The surface we want to cover lies on a bacterial HIT domain-containing protein. It is built mostly from loops and short helical stretches near the N-terminus, with a second patch from much later in the chain, and it mixes exposed hydrophobic side chains with charges and backbone groups.

Here is the target: MFTNWKGKVMPTVFTSIIKGDLPSHPIWRDDECAAFLSINPITDGHCLVVPIQEVDHWIDVPLSTTGRLLEVASLIGRSQMEAFQPNRIGQMIAGFEVAHTHLHVLPIWGMNDLDFGKAKTKVDHAELEKNAELIRLSLKRFGLKEVVKSFSNQ

And here is our starting point, a helical minibinder of 89 residues: SAEAARAIEEFAEELRRLGMQESQVATLKFVLKSMREKAEGNPDDPGIYGRAAELFVLAAEEVLSPDQVRAVLSSPRFERYFRKIILAR

Every structure and outcome here is computed, so take them as plausible predictions that no measurement has checked.

The binder's helix 2 lies against target G20 through H25 and reaches target T121, V123 and H125. Helix 3 covers target residues from W5 to L22, while helices 4 and 5 meet target M1 and F2. We compare each mutant with the reference, the best design so far.

We begin with F56V and L73S, and the predicted call is little change in binding. Position 56, in helix 3, has no steady target contact with either side chain. In helix 4, the small, polar serine still rests on target F2, as leucine does. The starting design remains the reference.

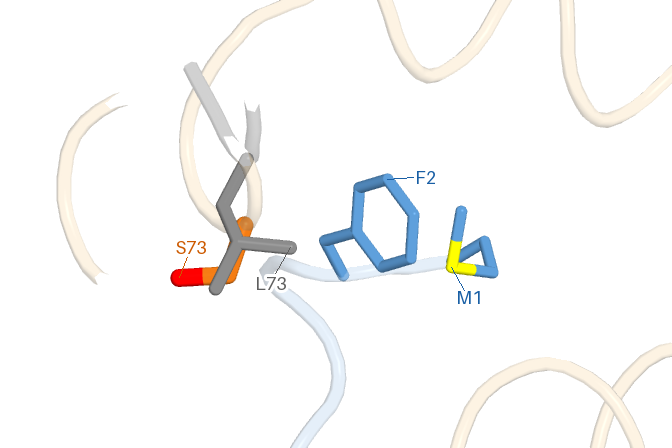
L73S beside target M1 and F2, with the old side chain gray, the new one orange and target residues blue. Here and below, any dashes link polar atoms that lie close in one sampled model; the text goes by what most predictions agree on, which may be fewer bonds.

With S23V and E54K, the binder may well bind less avidly, according to the prediction. Valine in helix 2 trades a hydrogen bond to the target T121 backbone for packing along target T121 to V123. In helix 3, reversing the charge removes a salt bridge to target K8, and the lysine only grazes target M10, a plausible source of the loss.

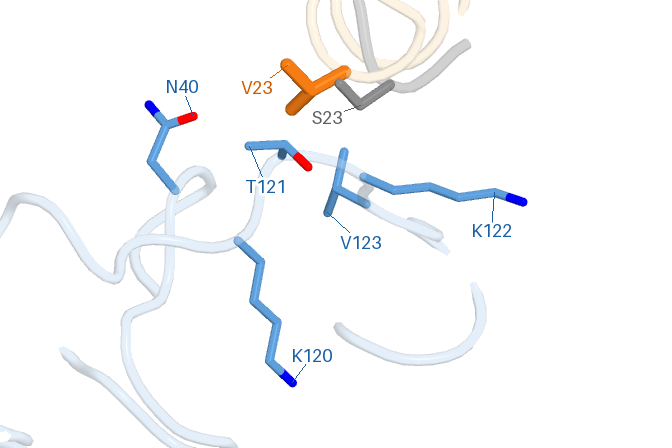
S23V with target N40, K120, T121, K122 and V123.

As far as predicted binding goes, S34E with E79D is detrimental. Position 34, in helix 2, still sits against target P23, and the aspartate in helix 5 stays on target M1, even adding a hydrogen bond to its backbone. These contacts don't explain the decline.

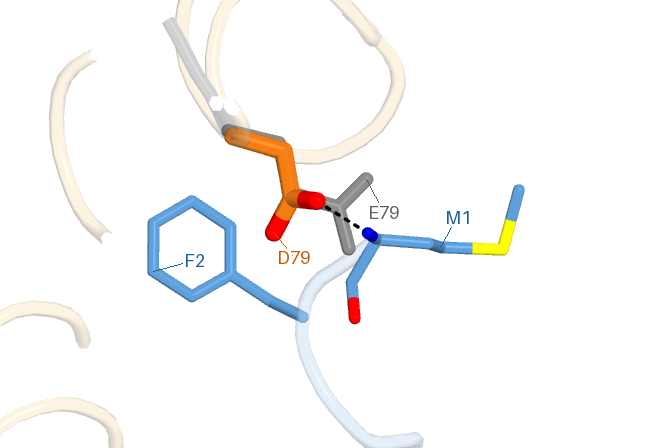
E79D beside target M1 and F2.

When you put K38H and L55F into the binder, computed affinity falls sharply. In the reference, binder K38 hydrogen-bonds to the target G20 backbone and leans on target D21, while binder L55 covers target D21 and L22. The mutant cannot be placed reliably on the target, so we cannot say what either new ring does.

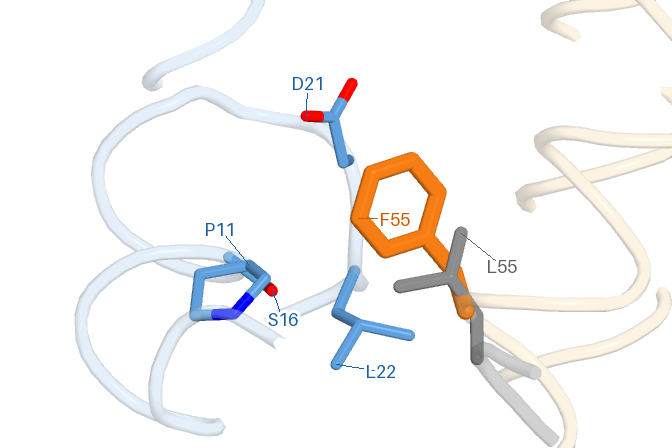
L55F with target P11, S16, D21 and L22.

Think of K38I with E54M as a predicted downgrade to binding. Isoleucine has no side-chain donor for the target G20 backbone and hardly reaches target D21. Methionine keeps contact with target W5 and M10 but gives up the salt bridge to K8. Either lost polar link could matter.

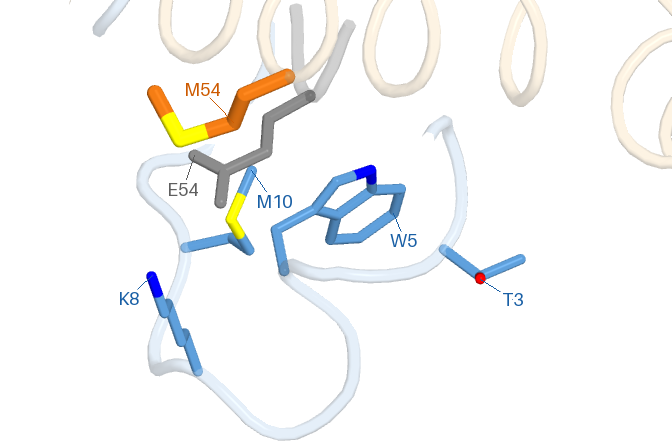
E54M among target T3, W5, K8 and M10.

Incorporating S23A and G50E is expected to boost affinity. Alanine gives up serine's hydrogen bond to the target T121 backbone and nestles against target T121, K122 and V123, which suggests the hydroxyl is dispensable. Position 50, in helix 3, has no steady target contact before or after, though replacing glycine may stabilize the helix. We cannot divide the credit, and both mutations go into the new reference.

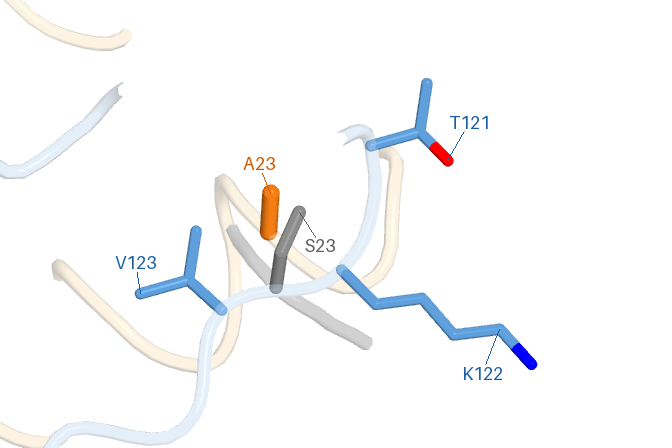
S23A against target T121, K122 and V123.

Now look at A26E with A53R, where the predicted call is reduced binding. Position 26, in helix 2, only skims target V123 and H125 either way. Binder A53 sits against target F2, but arginine finds no steady partner. Binder F56 and L73 also lose that ring as L58 picks it up, and binder E54 leaves target M10. A long, charged side chain may disrupt this hydrophobic cluster.

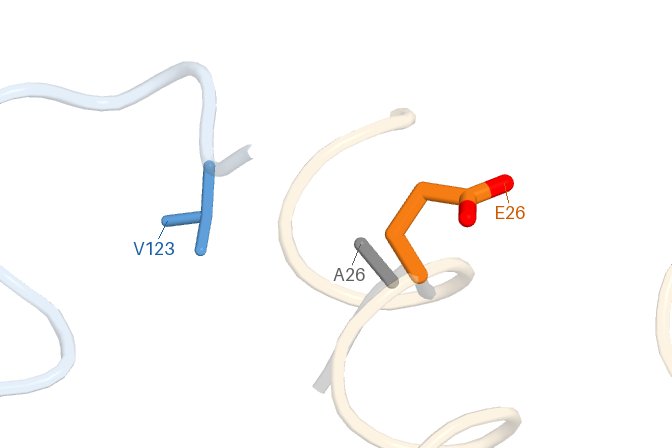
A26E beside target V123.

With A26R and F82E, the modelled binder may well hold its target far less avidly. The arginine merely brushes target V123, D124 and H125. In helix 5, glutamate loses phenylalanine's contact with target F2. Binder F56 and L73 lose it too, and binder E79 comes off target M1. A charge seems a poor substitute for a ring here.

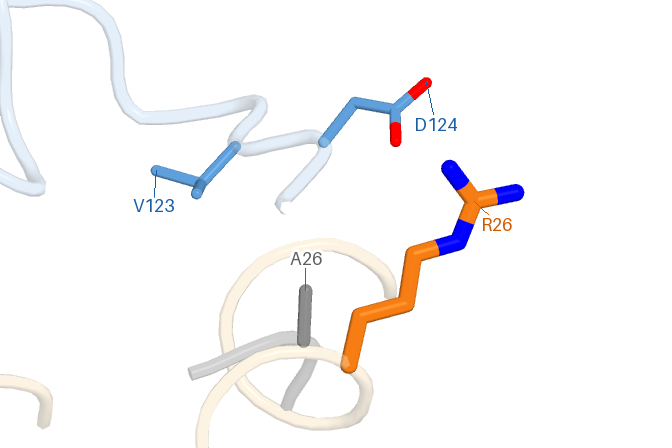
A26R near target V123 and D124.

For predicted binding, L55N with F56I is severely detrimental. Asparagine gains a hydrogen bond to target S16 and keeps target L22, but leaves D21, while isoleucine scarcely reaches target F2. Binder A59 also loses target L22, and binder E79 loses target M1. The new hydrogen bond apparently cannot pay for the lost packing.

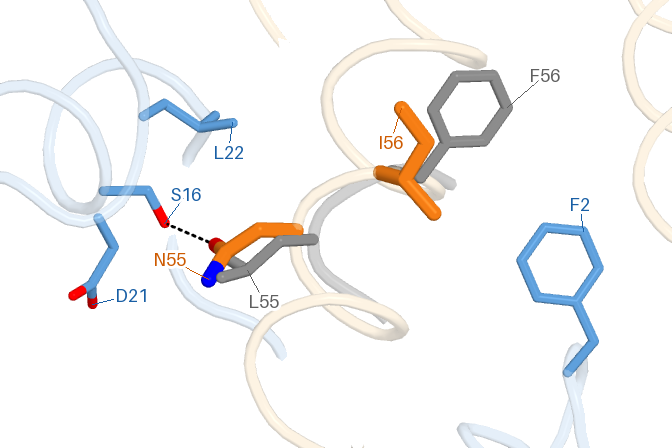
L55N and F56I with target F2, S16, D21 and L22.

Put E54L and L55F into the binder, and modelled affinity falls. Leucine lies against target W5 and K8, but leaves M10 and cannot form a salt bridge. Phenylalanine keeps target D21 and L22 and adds S16. The missing charge pair is a reasonable suspect.

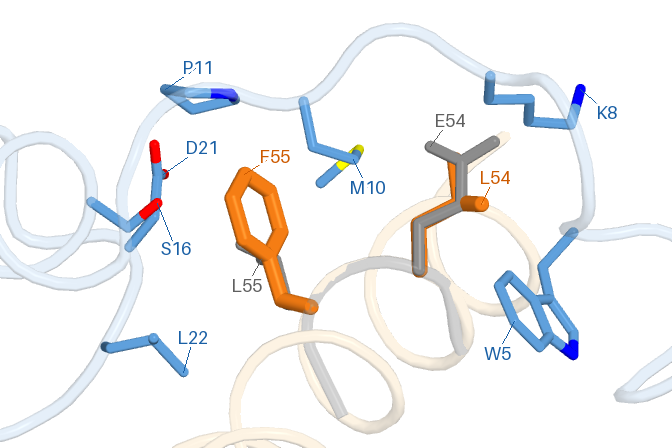
E54L and L55F with target W5, K8, M10, P11, S16, D21 and L22.

Count E61F with F78Y as a downgrade to predicted binding. In helix 3, a glutamate that grazes target W5 becomes a ring resting on target F2. Meanwhile, tyrosine at 78 loses a faint contact with that residue, binder F56 and L73 let go of it, and binder E79 leaves target M1. The new ring may displace existing partners.

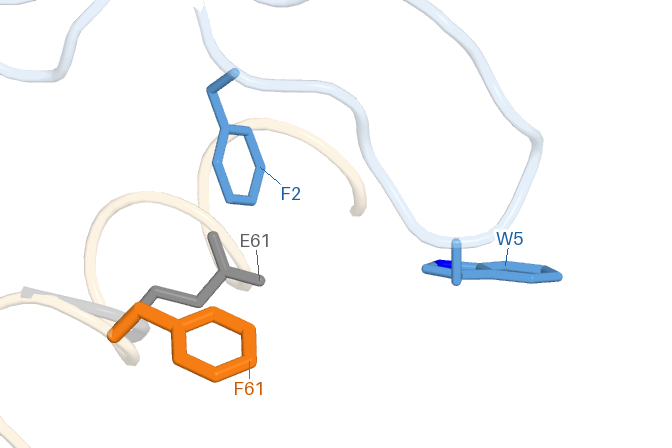
E61F beside target F2 and W5.

Incorporating F30L and Y49F is predicted to reduce affinity greatly. Binder F30, in helix 2, spans target P23, S24, H25 and H125, whereas leucine reaches only P23 and H125. Phenylalanine at 49 settles onto target M1, but binder E62 leaves target V13 and lies near the like-charged target E97. Lost coverage and repulsion could both contribute.

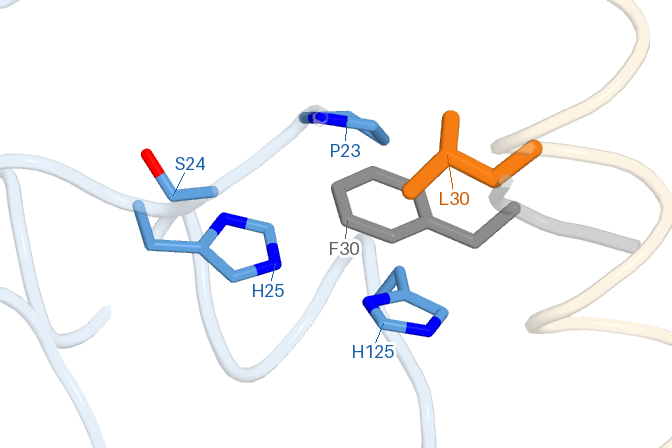
F30L with target P23, S24, H25 and H125.

Take E54K with L58Q, and the predicted call is essentially unchanged binding. Lysine touches target W5 but replaces the salt bridge with a positive charge close to target K8. A helical turn away, glutamine keeps leucine's contact with target V13, adds target M10, and hydrogen-bonds to target S16 and the P11 backbone. Those gains may offset the reversed charge. Neither mutation is kept.

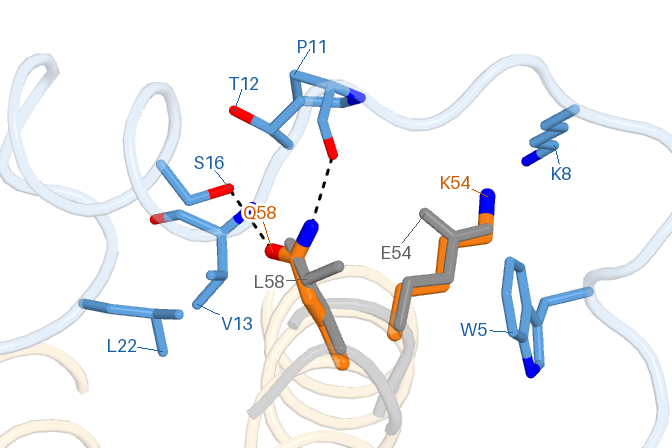
E54K and L58Q with target W5, K8, P11, T12, V13, S16 and L22.

With V31I and L55F, the binder is expected to bind much as before. Isoleucine in helix 2 meets target P23 as valine does. Phenylalanine adds target M10 and S16 to D21 and L22, while binder A23 loses target K122. So the ring can be accommodated, which points suspicion toward its earlier companions, K38H and E54L. The reference stands.

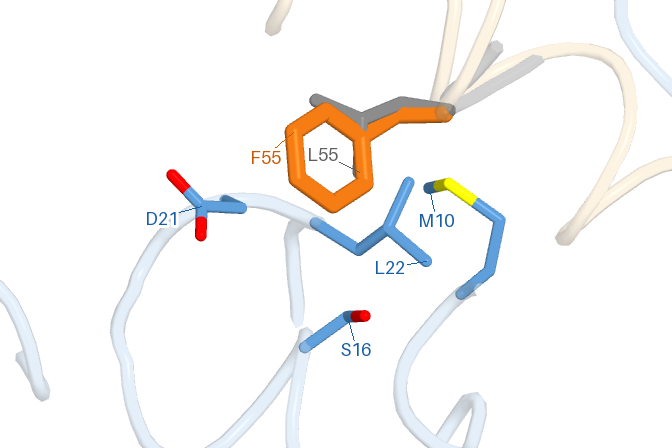
L55F among target M10, S16, D21 and L22.

As far as computed binding goes, K38H with L58F is strongly detrimental. The shorter histidine loses lysine's hold on target G20 and D21. Phenylalanine spreads across target P11, T12 and V13, and binder V57 gains target F2, but binder A23, E54 and A59 lose target K122, M10 and L22, respectively. Both mutants carrying K38H fare badly, suggesting that lysine's reach matters.

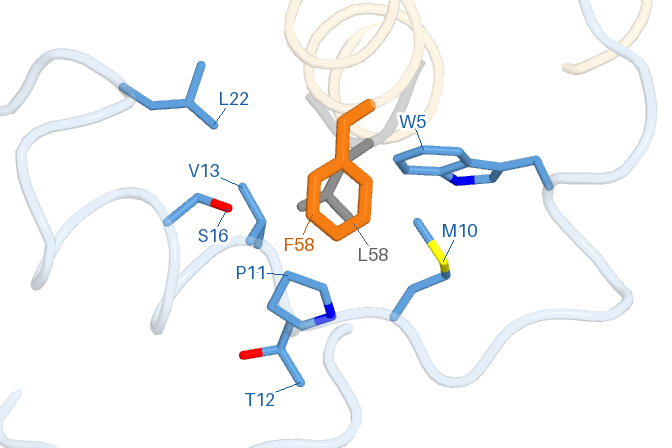
L58F with target W5, M10, P11, T12, V13, S16 and L22.

When you introduce K38T and L73Y, predicted affinity drops. Threonine makes no steady target contact, probably being too short to reach target G20. Tyrosine keeps target F2 but loses target W5, which leucine also touches in this reference. Either change could be responsible.

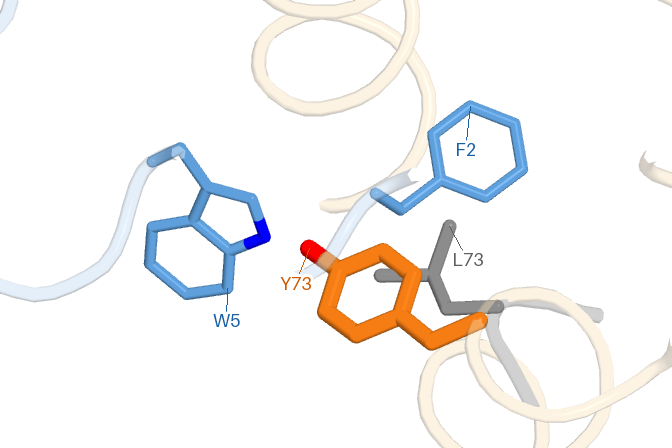
L73Y beside target F2 and W5.

Think of F30Y with E50W as a major downgrade to modelled binding. Tyrosine stays on target P23, H25 and H125 and hydrogen-bonds to target H25 and the S24 backbone. Yet binder T27 loses its hydrogen bond to target H125, and binder A23 leaves target K122 and V123. Tryptophan, like the glutamate it replaces, finds no steady partner. Perhaps accommodating the hydroxyl shifts helix 2.

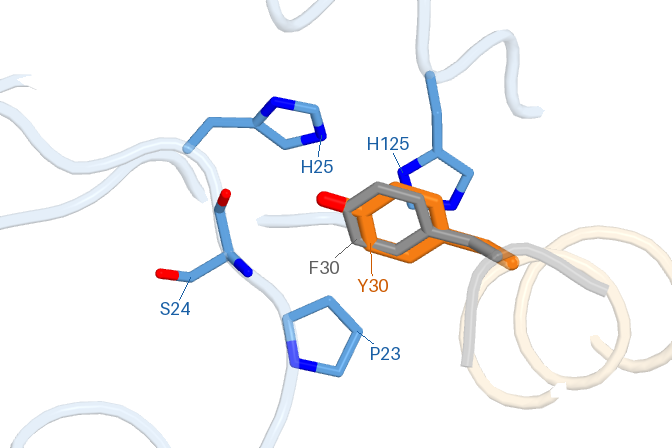
F30Y with target P23, S24, H25 and H125.

Incorporating Y49L and E62Y is predicted to boost affinity. Leucine sits against target M1, which tyrosine only brushes. Farther along helix 3, the new tyrosine keeps target V13 and extends to target F14, I39 and V98, a hydrophobic patch that likely suits a ring better than a carboxylate. Binder A53, V57 and L58 also gain target M1, F2 and M10, respectively. Either mutation could drive the gain, and both are kept.

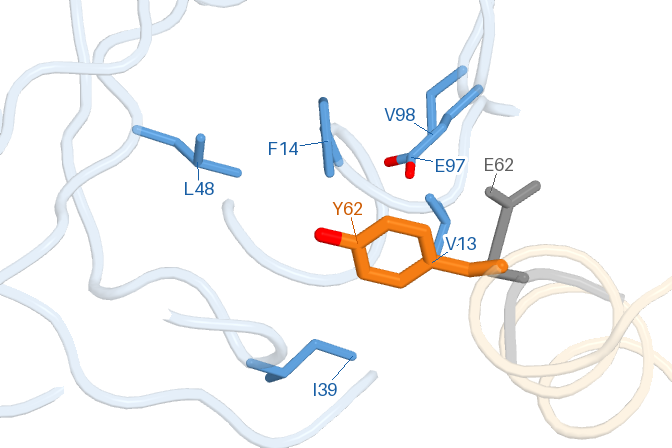
E62Y with target V13, F14, I39, L48, E97 and V98.

That mutant is our best design overall. It carries S23A, Y49L, G50E and E62Y, and is predicted to bind far better than the start, through a confidently modelled interface.

Here is its sequence: SAEAARAIEEFAEELRRLGMQEAQVATLKFVLKSMREKAEGNPDDPGILERAAELFVLAAEYVLSPDQVRAVLSSPRFERYFRKIILAR

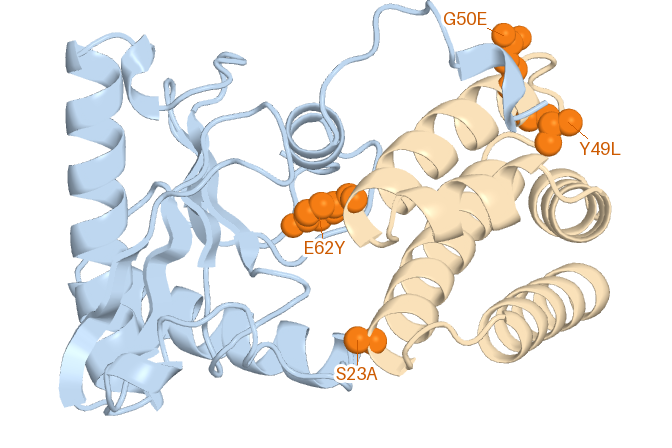
The final complex, with the target pale blue, the binder pale orange and the side chains that differ from the start as orange spheres.

So what does this target want? The mutations come in pairs, so preferences at single positions are inferences. On helix 2, the predictions favor a small alanine at 23, whose backbone hydrogen-bonds to that of target T121 in the final design, and T27 as a hydrogen-bonding partner for target H125. They favor phenylalanine at 30, bridging target P23 through H25 and H125, and a long lysine at 38 to reach the target G20 backbone.

On helix 3, they favor acidic side chains facing target K8, which ends up salt-bridged to both binder E50 and E54. The rest is largely hydrophobic: leucine at 49 on target M1, leucine or possibly phenylalanine at 55 on target L22, and tyrosine at 62 against target V13, F14, I39 and V98. Binder A53, F56, V57, L73 and F82 gather around target F2, although smaller side chains at 56 and 73 are tolerated in the starting design.

The predictions argue against charges at binder positions 53 and 82, a shorter side chain at 38, leucine or tyrosine at 30, and dropping the acid at 54 without compensation nearby. They also warn against trusting a new hydrogen bond or a larger ring until you have checked what its neighbors lose.